Q: The target is a DUF4326 domain-containing protein, or possibly one domain of it.

Target sequence: MCRVLNARIVGKAPAPGRVYVGRPSKWGNPFVIGRDGSRAEVIAKYRAWLSSQPELLDALDELRGRDLVCWCAPHACHGDVLIELANRP

Starting antibody Fv: VH: EVQLVESGGGVVQPGRSLRLSCAASGFTFSDYAMHWVRQAPGKGLEWVAVIYLDPSNKYYADSVKGRFTISRDNSKSTLYLQMNNLRAEDTAVYYCARTRDDYDDYDDDRWETIDYWGQGTLVTVSS VL: QSVLTQPPSVSAAPGQKVTISCSGSSSNVRSWPASWYQQLPGTAPKLLIYDNSKRPSGIPDRFSGSKSGTSATLGITGLQTGDEADYYCGTDDWRIGGIVFGGGTKLTVL

Co-folded model of the target and the binder:
């Protein structure tokens, strides 16, 4: 079961079965809550932006089957987009 | 007010063990990731270890990995550092340190910053 | 040695200003907000600047911080003899894990 975890709880250091997807990793959300919209709006912007990033789309297999770590859980974030896309059949 | 009070330092021979404690007060201890940072005499700061809110999630500097164990007892608001197989280069003042956690909206832009330090406890490893 | 590079010492007269540099890399200072810590002689470090430029409550505004690229800078104006201390920059580093510190800068007020 793949989840989005919060680094304050589990840490961002490398660990088996986990990938850090917050900034400054290549997976970080370039859209900032407040500056670029509400939480829901920056997540929508991330989804659209990611669809035009061929290097990141080609790299999604790196995330398959793994828990993703950022700072947002239990709130929604770009990690939810990555979980969905990385684990498609 | 936030207080961190280290204890358990002393003079020990190489190869021996020592256990440090840090008593925390003035905040909800279980809500914060905690660090140990050390400073050899006349030298700079060196990060040693961190433990997160889930205590099974803990990480070490390469220089201490396999010899030191960080732990916490949230019911006693106490952080620990078990130091085994001590070496002369482990001689330092050891500081208990709290990670800043004042984020309101769980934004993706978070990082490790220490907002409170204890006064330190001296460990001397000498023959 | 230290991952972050600071000058070993700086000095200036009372009332003057100094800057202390902290040079890092893309894996630390460029990517993560910088913090600065003050360690007065014989005492523990304390947080002086966080998030590149913000001051905790109780830190006077003559202490300032900034960041550009891979370099962070601490500024101190209106120098006082009580500012004599060691100053450390610190930040995250995704390649090494944990917190990385500069080697420290000794400030002397002459």

A: All structures and outcomes here are model predictions, so experiments might show something different.

Q: Numbering each chain sequentially, the first design combines heavy-chain Y106E, D107Y and E112F with light-chain D92W. Y106 rests against target H75, D107 grazes target I33, R39 and W71, E112 has no steady contact, and D92 forms a salt bridge with target K12. Is the prediction better, worse or a tie?

A: Far worse, with no reliable pose. Losing the aromatic ring and the salt bridge could both matter, but the swaps cannot be separated. The start remains the parent sequence.

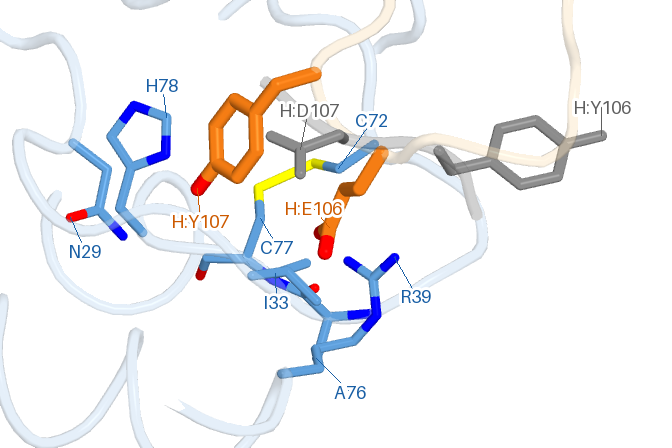
Heavy-chain D107Y and Y106E laid onto the earlier pose near target I33, R39 and C72, with old side chains gray, new ones orange and target residues blue. Dashes in these pictures mark polar contacts in a single prediction; the description keeps to bonds found in a majority of the models.

Q: Heavy-chain D108, in CDR-H3, brushes target R23 and W71. Does D108P improve or worsen predicted binding?

A: It worsens it, and the pose becomes uncertain. Proline may force an unsuitable bend at this point in the loop.

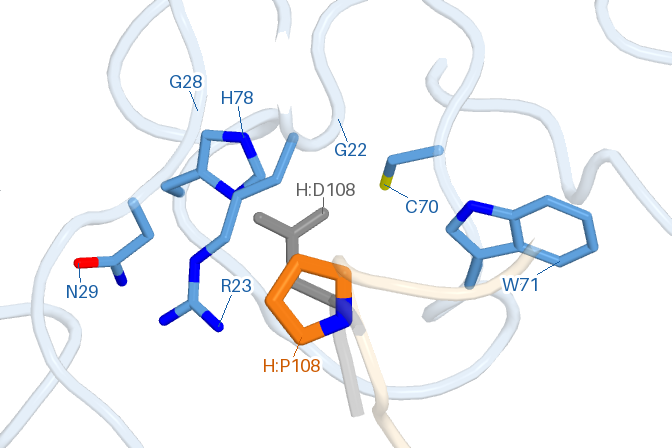
Heavy-chain D108P near target G22, R23 and W71.

Q: Take heavy-chain S56D, N57D, Y103G and D104E together. Only N57 has steady contacts, lying against target V10 and hydrogen-bonding to target R18. Is modelled binding lower or higher?

A: Lower, with no dependable pose. Aspartate might seem a good partner for arginine, but burying charge beside V10 could be costly, and glycine may loosen CDR-H3. Neither idea is tested alone here.

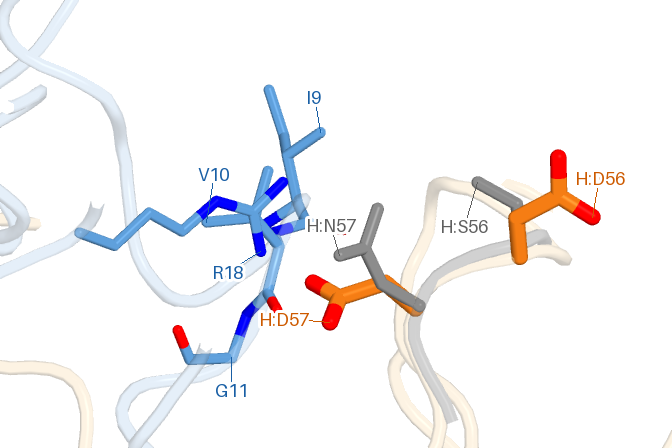
Heavy-chain N57D and S56D laid onto the earlier pose, with target V10, G11 and R18.

Q: Heavy-chain Y52, in CDR-H2, sits against target V10 and G11. How does Y52W rate in the predictions: better, worse or tied?

A: Worse, and the model cannot place the binder with confidence. Tryptophan's larger ring may not fit so close to the target backbone.

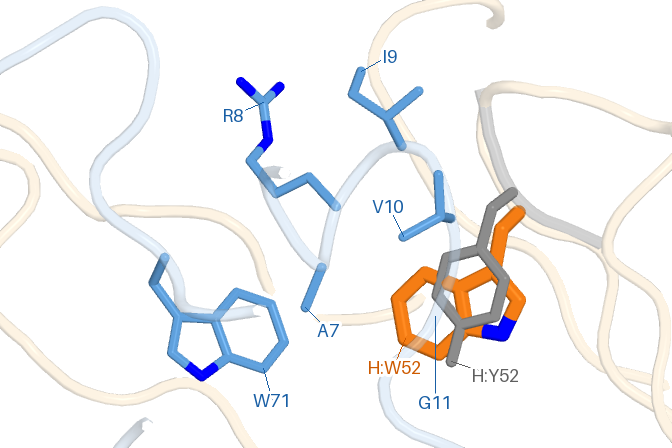
Heavy-chain Y52W beside target V10 and G11.

Q: Heavy-chain Y59 hydrogen-bonds to the backbone of target V10 and leans on target A13. Is Y59H expected to help or hurt binding?

A: To hurt it, leaving no trustworthy pose. Histidine is shorter and probably cannot reach the backbone as the tyrosine hydroxyl does.

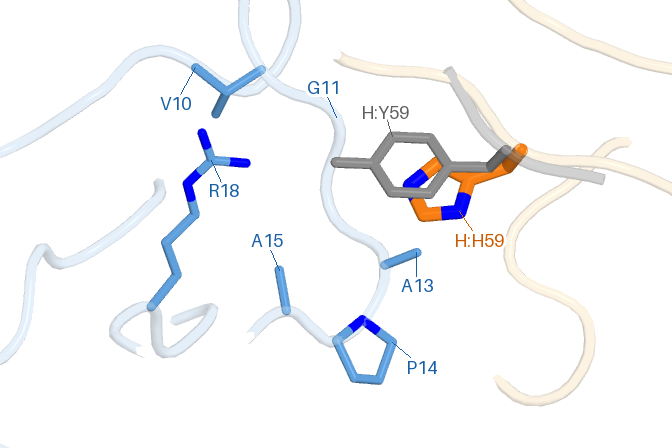
Heavy-chain Y59H near target V10 and A13.

Q: Heavy-chain R110 lies against target W71. Is predicted binding lower or higher after R110E?

A: Lower, and the pose is unresolved. Arginine can lie favorably along an aromatic ring, whereas glutamate suits that poorly and adds charge to an already acidic loop. Either might explain it.

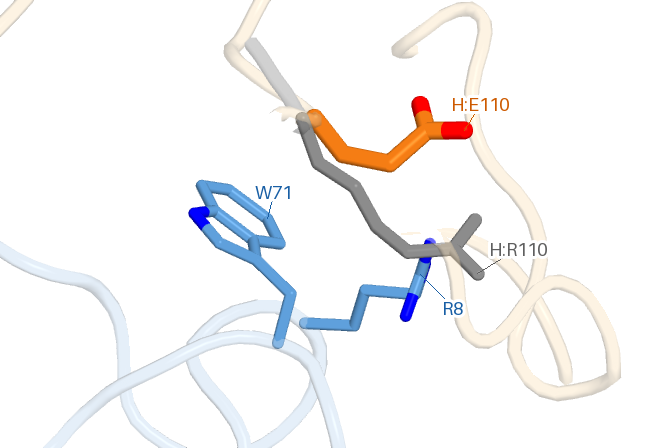
Heavy-chain R110E with target R8 and W71.

Q: Back at heavy-chain D108, with its light touch on target R23 and W71, is D108L modelled as better, worse or a tie?

A: About a tie, so the parent sequence stays. Leucine only grazes W71. The charge here seems dispensable, which suggests that proline's problem is backbone shape.

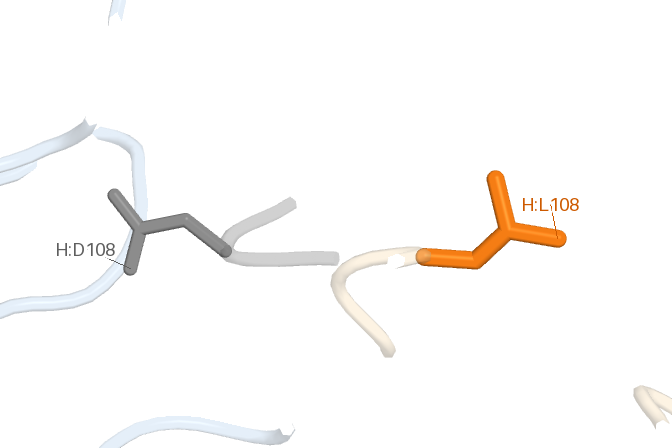
Heavy-chain D108L, with the old binder laid onto the new pose and no target residue close enough to draw.

Q: Now combine heavy-chain Y52Q, L53Q, Y59H and D108E. L53 nestles against target R8 and I9, with a backbone hydrogen bond to R8. Y52 and Y59 flank target V10, and D108 skims target R23 and W71. Does predicted binding improve or worsen?

A: It worsens greatly, with no reliable pose. Y59H is already unfavorable alone, and the glutamines probably weaken the hydrophobic contact with target residues 8 to 11.

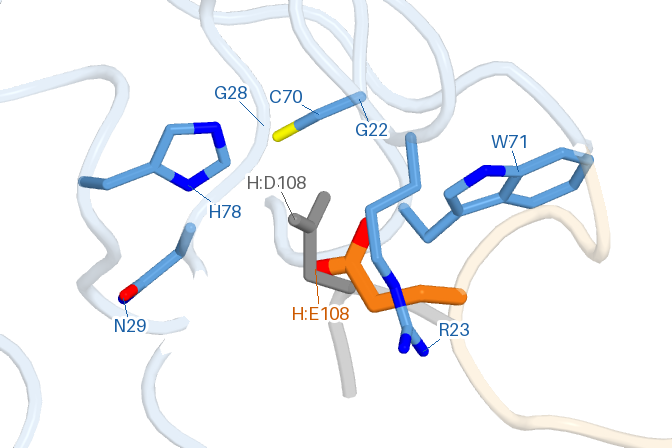
Heavy-chain D108E near target R23 and W71.

Q: Heavy-chain Y103, in CDR-H3, has no steady target contact. Is computed binding lower or higher with Y103P?

A: Higher, and this design becomes the parent sequence. Proline itself only brushes target R8, but heavy-chain D102 and D105 gain backbone hydrogen bonds to R8, and heavy-chain Y106 now meets target A73. The rigid ring probably holds the loop in a shape that fits around the arginine.

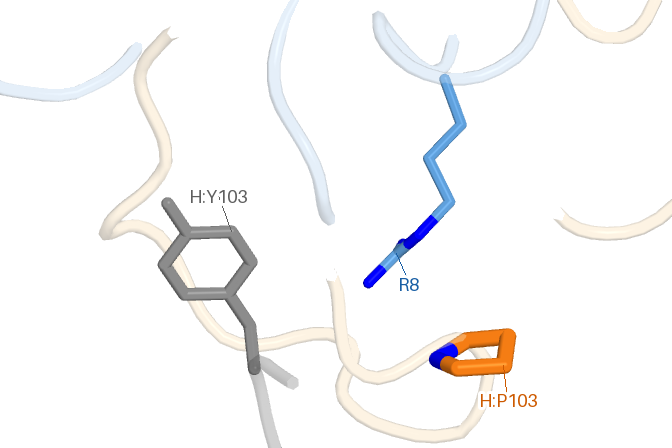
Heavy-chain Y103P near target R8, with the old binder laid onto the new pose.

Q: Heavy-chain L53 still contacts target R8 and I9 and shares a backbone hydrogen bond with R8. What is the prediction for L53S: better, worse or a tie?

A: Far worse, with no convincing pose. Serine could still make a backbone bond, so the likely cause is losing leucine's nonpolar bulk.

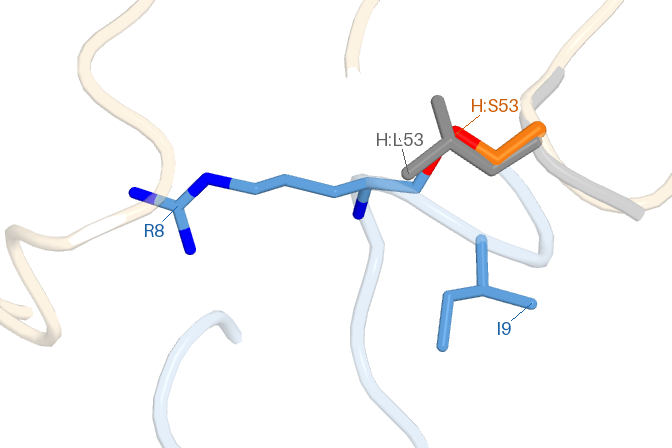
Heavy-chain L53S beside target R8 and I9.

Q: Consider light-chain R30D, S31I, P33A and I96F. R30 and P33 have no steady contacts, S31 grazes target P24, and I96 skims target A13 and P14. Do these swaps improve or worsen modelled binding?

A: They improve it greatly, and all four enter the parent sequence. I31 now sits firmly against P24, F96 keeps the light contact, and D30 and A33 still have no steady partner.

The heavy chain also shifts. Y106 gains a backbone hydrogen bond to target R39, D109 bonds to the backbone of target R23, and R110 gains a backbone bond to target K12. Meanwhile Y52 loses contact with target R8, L53 loses its backbone bond to R8, and E112 loses a salt bridge to K12. A nonpolar partner for P24 is a plausible benefit, but no single swap can take the credit.

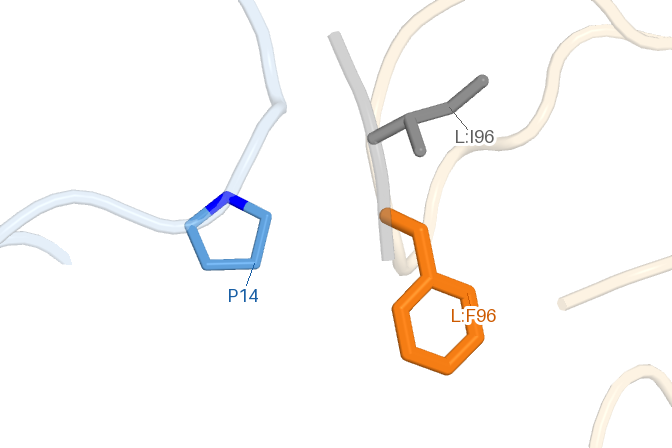
Light-chain I96F near target P14.

Q: Next come heavy-chain L53I, N57D and R110E with light-chain F96G. L53 contacts target R8 and I9, N57 meets target V10 and R18, and F96 brushes target A13 and P14. R110 lies on target W71 and bonds to target K12, close to the like charge of R8. Is predicted binding lower or higher?

A: Much lower, and the pose is uncertain. Any relief of repulsion with R8 is evidently not enough. R110E is unfavorable alone in the starting design and may contribute here, though the other swaps could too.

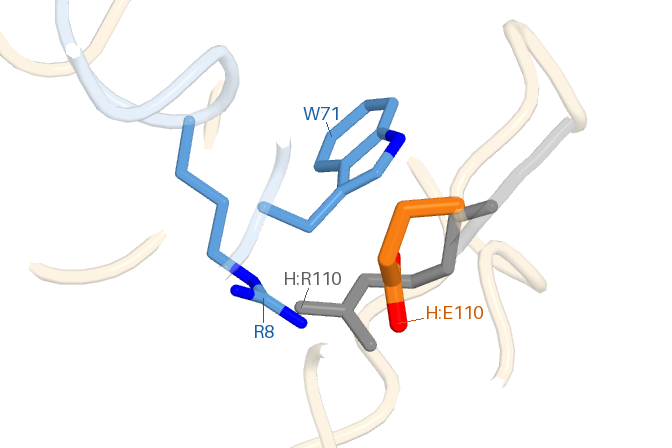
Heavy-chain R110E near target R8 and W71.

Q: Heavy-chain D107 now rests on target I33 and forms a salt bridge with target R39. Is D107S predicted to be better, worse or tied?

A: Worse, so the parent sequence stays. Serine only grazes target W71, and heavy-chain D109 loses its contact with W71 and its bond to the target R23 backbone. New contacts appear, including heavy-chain D108 with target H78, but they apparently cannot replace the R39 charge pair.

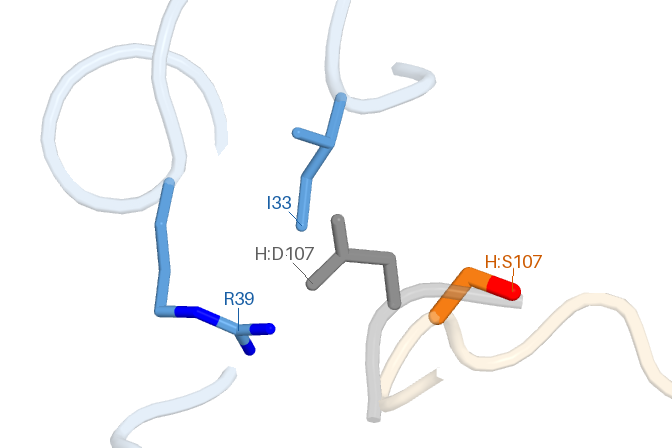
Heavy-chain D107S with target I33 and R39.

Q: Take heavy-chain D54L, N57K and W111H with light-chain G97Y. D54 touches target I9 and shares a backbone hydrogen bond with it, N57 meets target V10 and R18, W111 lies against target P24, and G97 skims target A13. Is binding expected to improve or worsen?

A: To worsen greatly, with no dependable pose. Lysine may repel R18, histidine offers P24 less surface, and tyrosine may crowd A13, but the individual effects are unknown.

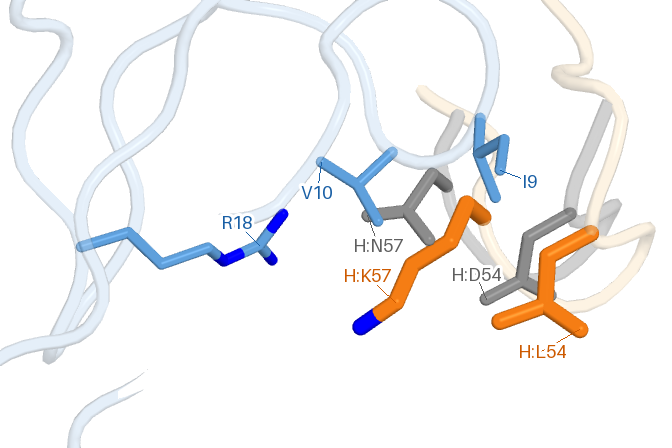
Heavy-chain N57K and D54L near target I9, V10 and R18.

Q: Heavy-chain P103 just brushes target R8. Is modelled binding lower or higher after P103G?

A: Much lower. Glycine brushes R8 too, but heavy-chain D102 and D105 lose their backbone bonds to it, and heavy-chain D107 trades target R39 for R23. The bonds that arrive with proline leave with it, suggesting that this position works through loop rigidity.

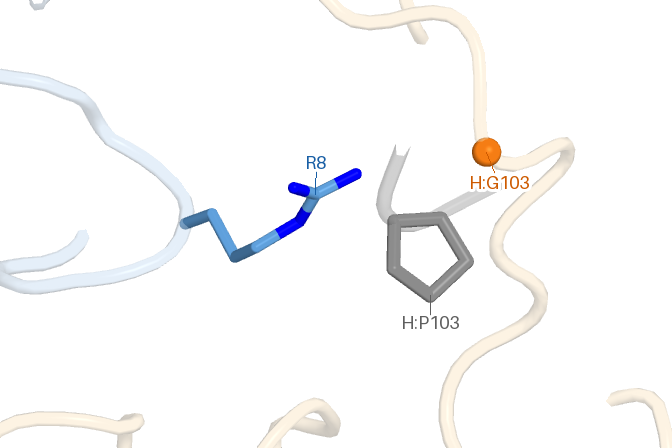
Heavy-chain P103G near target R8.

Q: Heavy-chain D101 lies against target R8 and forms a salt bridge with it. How is D101L predicted to fare: better, worse or a tie?

A: Far worse. Leucine keeps the contact but cannot pair with the charge. Heavy-chain D107 again switches from target R39 to R23, heavy-chain D108 moves onto R23, and heavy-chain D109 loses its hold on the R23 backbone and target W71. The salt bridge seems to anchor the whole loop.

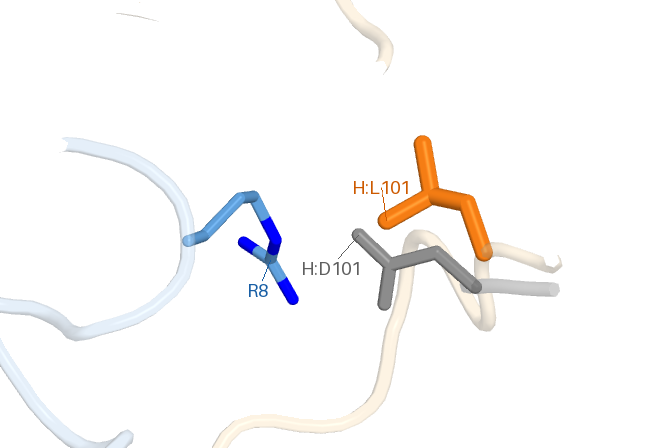
Heavy-chain D101L beside target R8.

Q: Which design is best overall?

A: The one with heavy-chain Y103P and light-chain R30D, S31I, P33A and I96F. It is predicted to bind far better than the start, with a confidently modelled interface.

Final sequence: VH: EVQLVESGGGVVQPGRSLRLSCAASGFTFSDYAMHWVRQAPGKGLEWVAVIYLDPSNKYYADSVKGRFTISRDNSKSTLYLQMNNLRAEDTAVYYCARTRDDPDDYDDDRWETIDYWGQGTLVTVSS VL: QSVLTQPPSVSAAPGQKVTISCSGSSSNVDIWAASWYQQLPGTAPKLLIYDNSKRPSGIPDRFSGSKSGTSATLGITGLQTGDEADYYCGTDDWRFGGIVFGGGTKLTVL

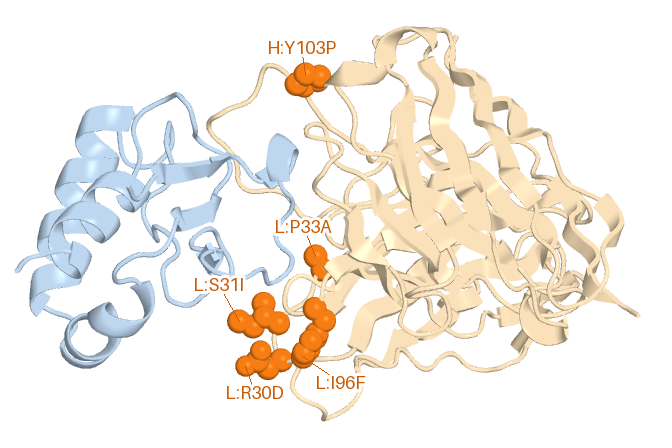
The final complex, with the target pale blue, the binder pale orange and side chains that differ from the start as orange spheres.

Q: What does this target want from a binder?

A: The predictions favor acidic partners for its basic residues. Heavy-chain D101 pairs with target R8 and heavy-chain D107 with target R39, and each has support from a single swap. Heavy-chain D109 with target R23 and light-chain D92 with target K12 fit the pattern, though neither is tested alone. Proline at heavy-chain 103 appears to shape CDR-H3 around R8.

They also favor closely fitted nonpolar and aromatic side chains. Heavy-chain Y52, L53 and Y59 cover target R8 to A13, supported by hydrogen bonds from heavy-chain D54 and N57. Heavy-chain Y106 covers target C72 to H75, and heavy-chain R110 lies against target W71. Heavy-chain W111 and light-chain I31 and W94 surround target P24.

In the heavy chain, the predictions argue against tryptophan at 52, serine at 53, histidine at 59, glycine at 103, glutamate at 110 and removing the acid at 101 or 107. Position 108 tolerates leucine but not proline, so stiffening the loop is favored only where the bend suits the target.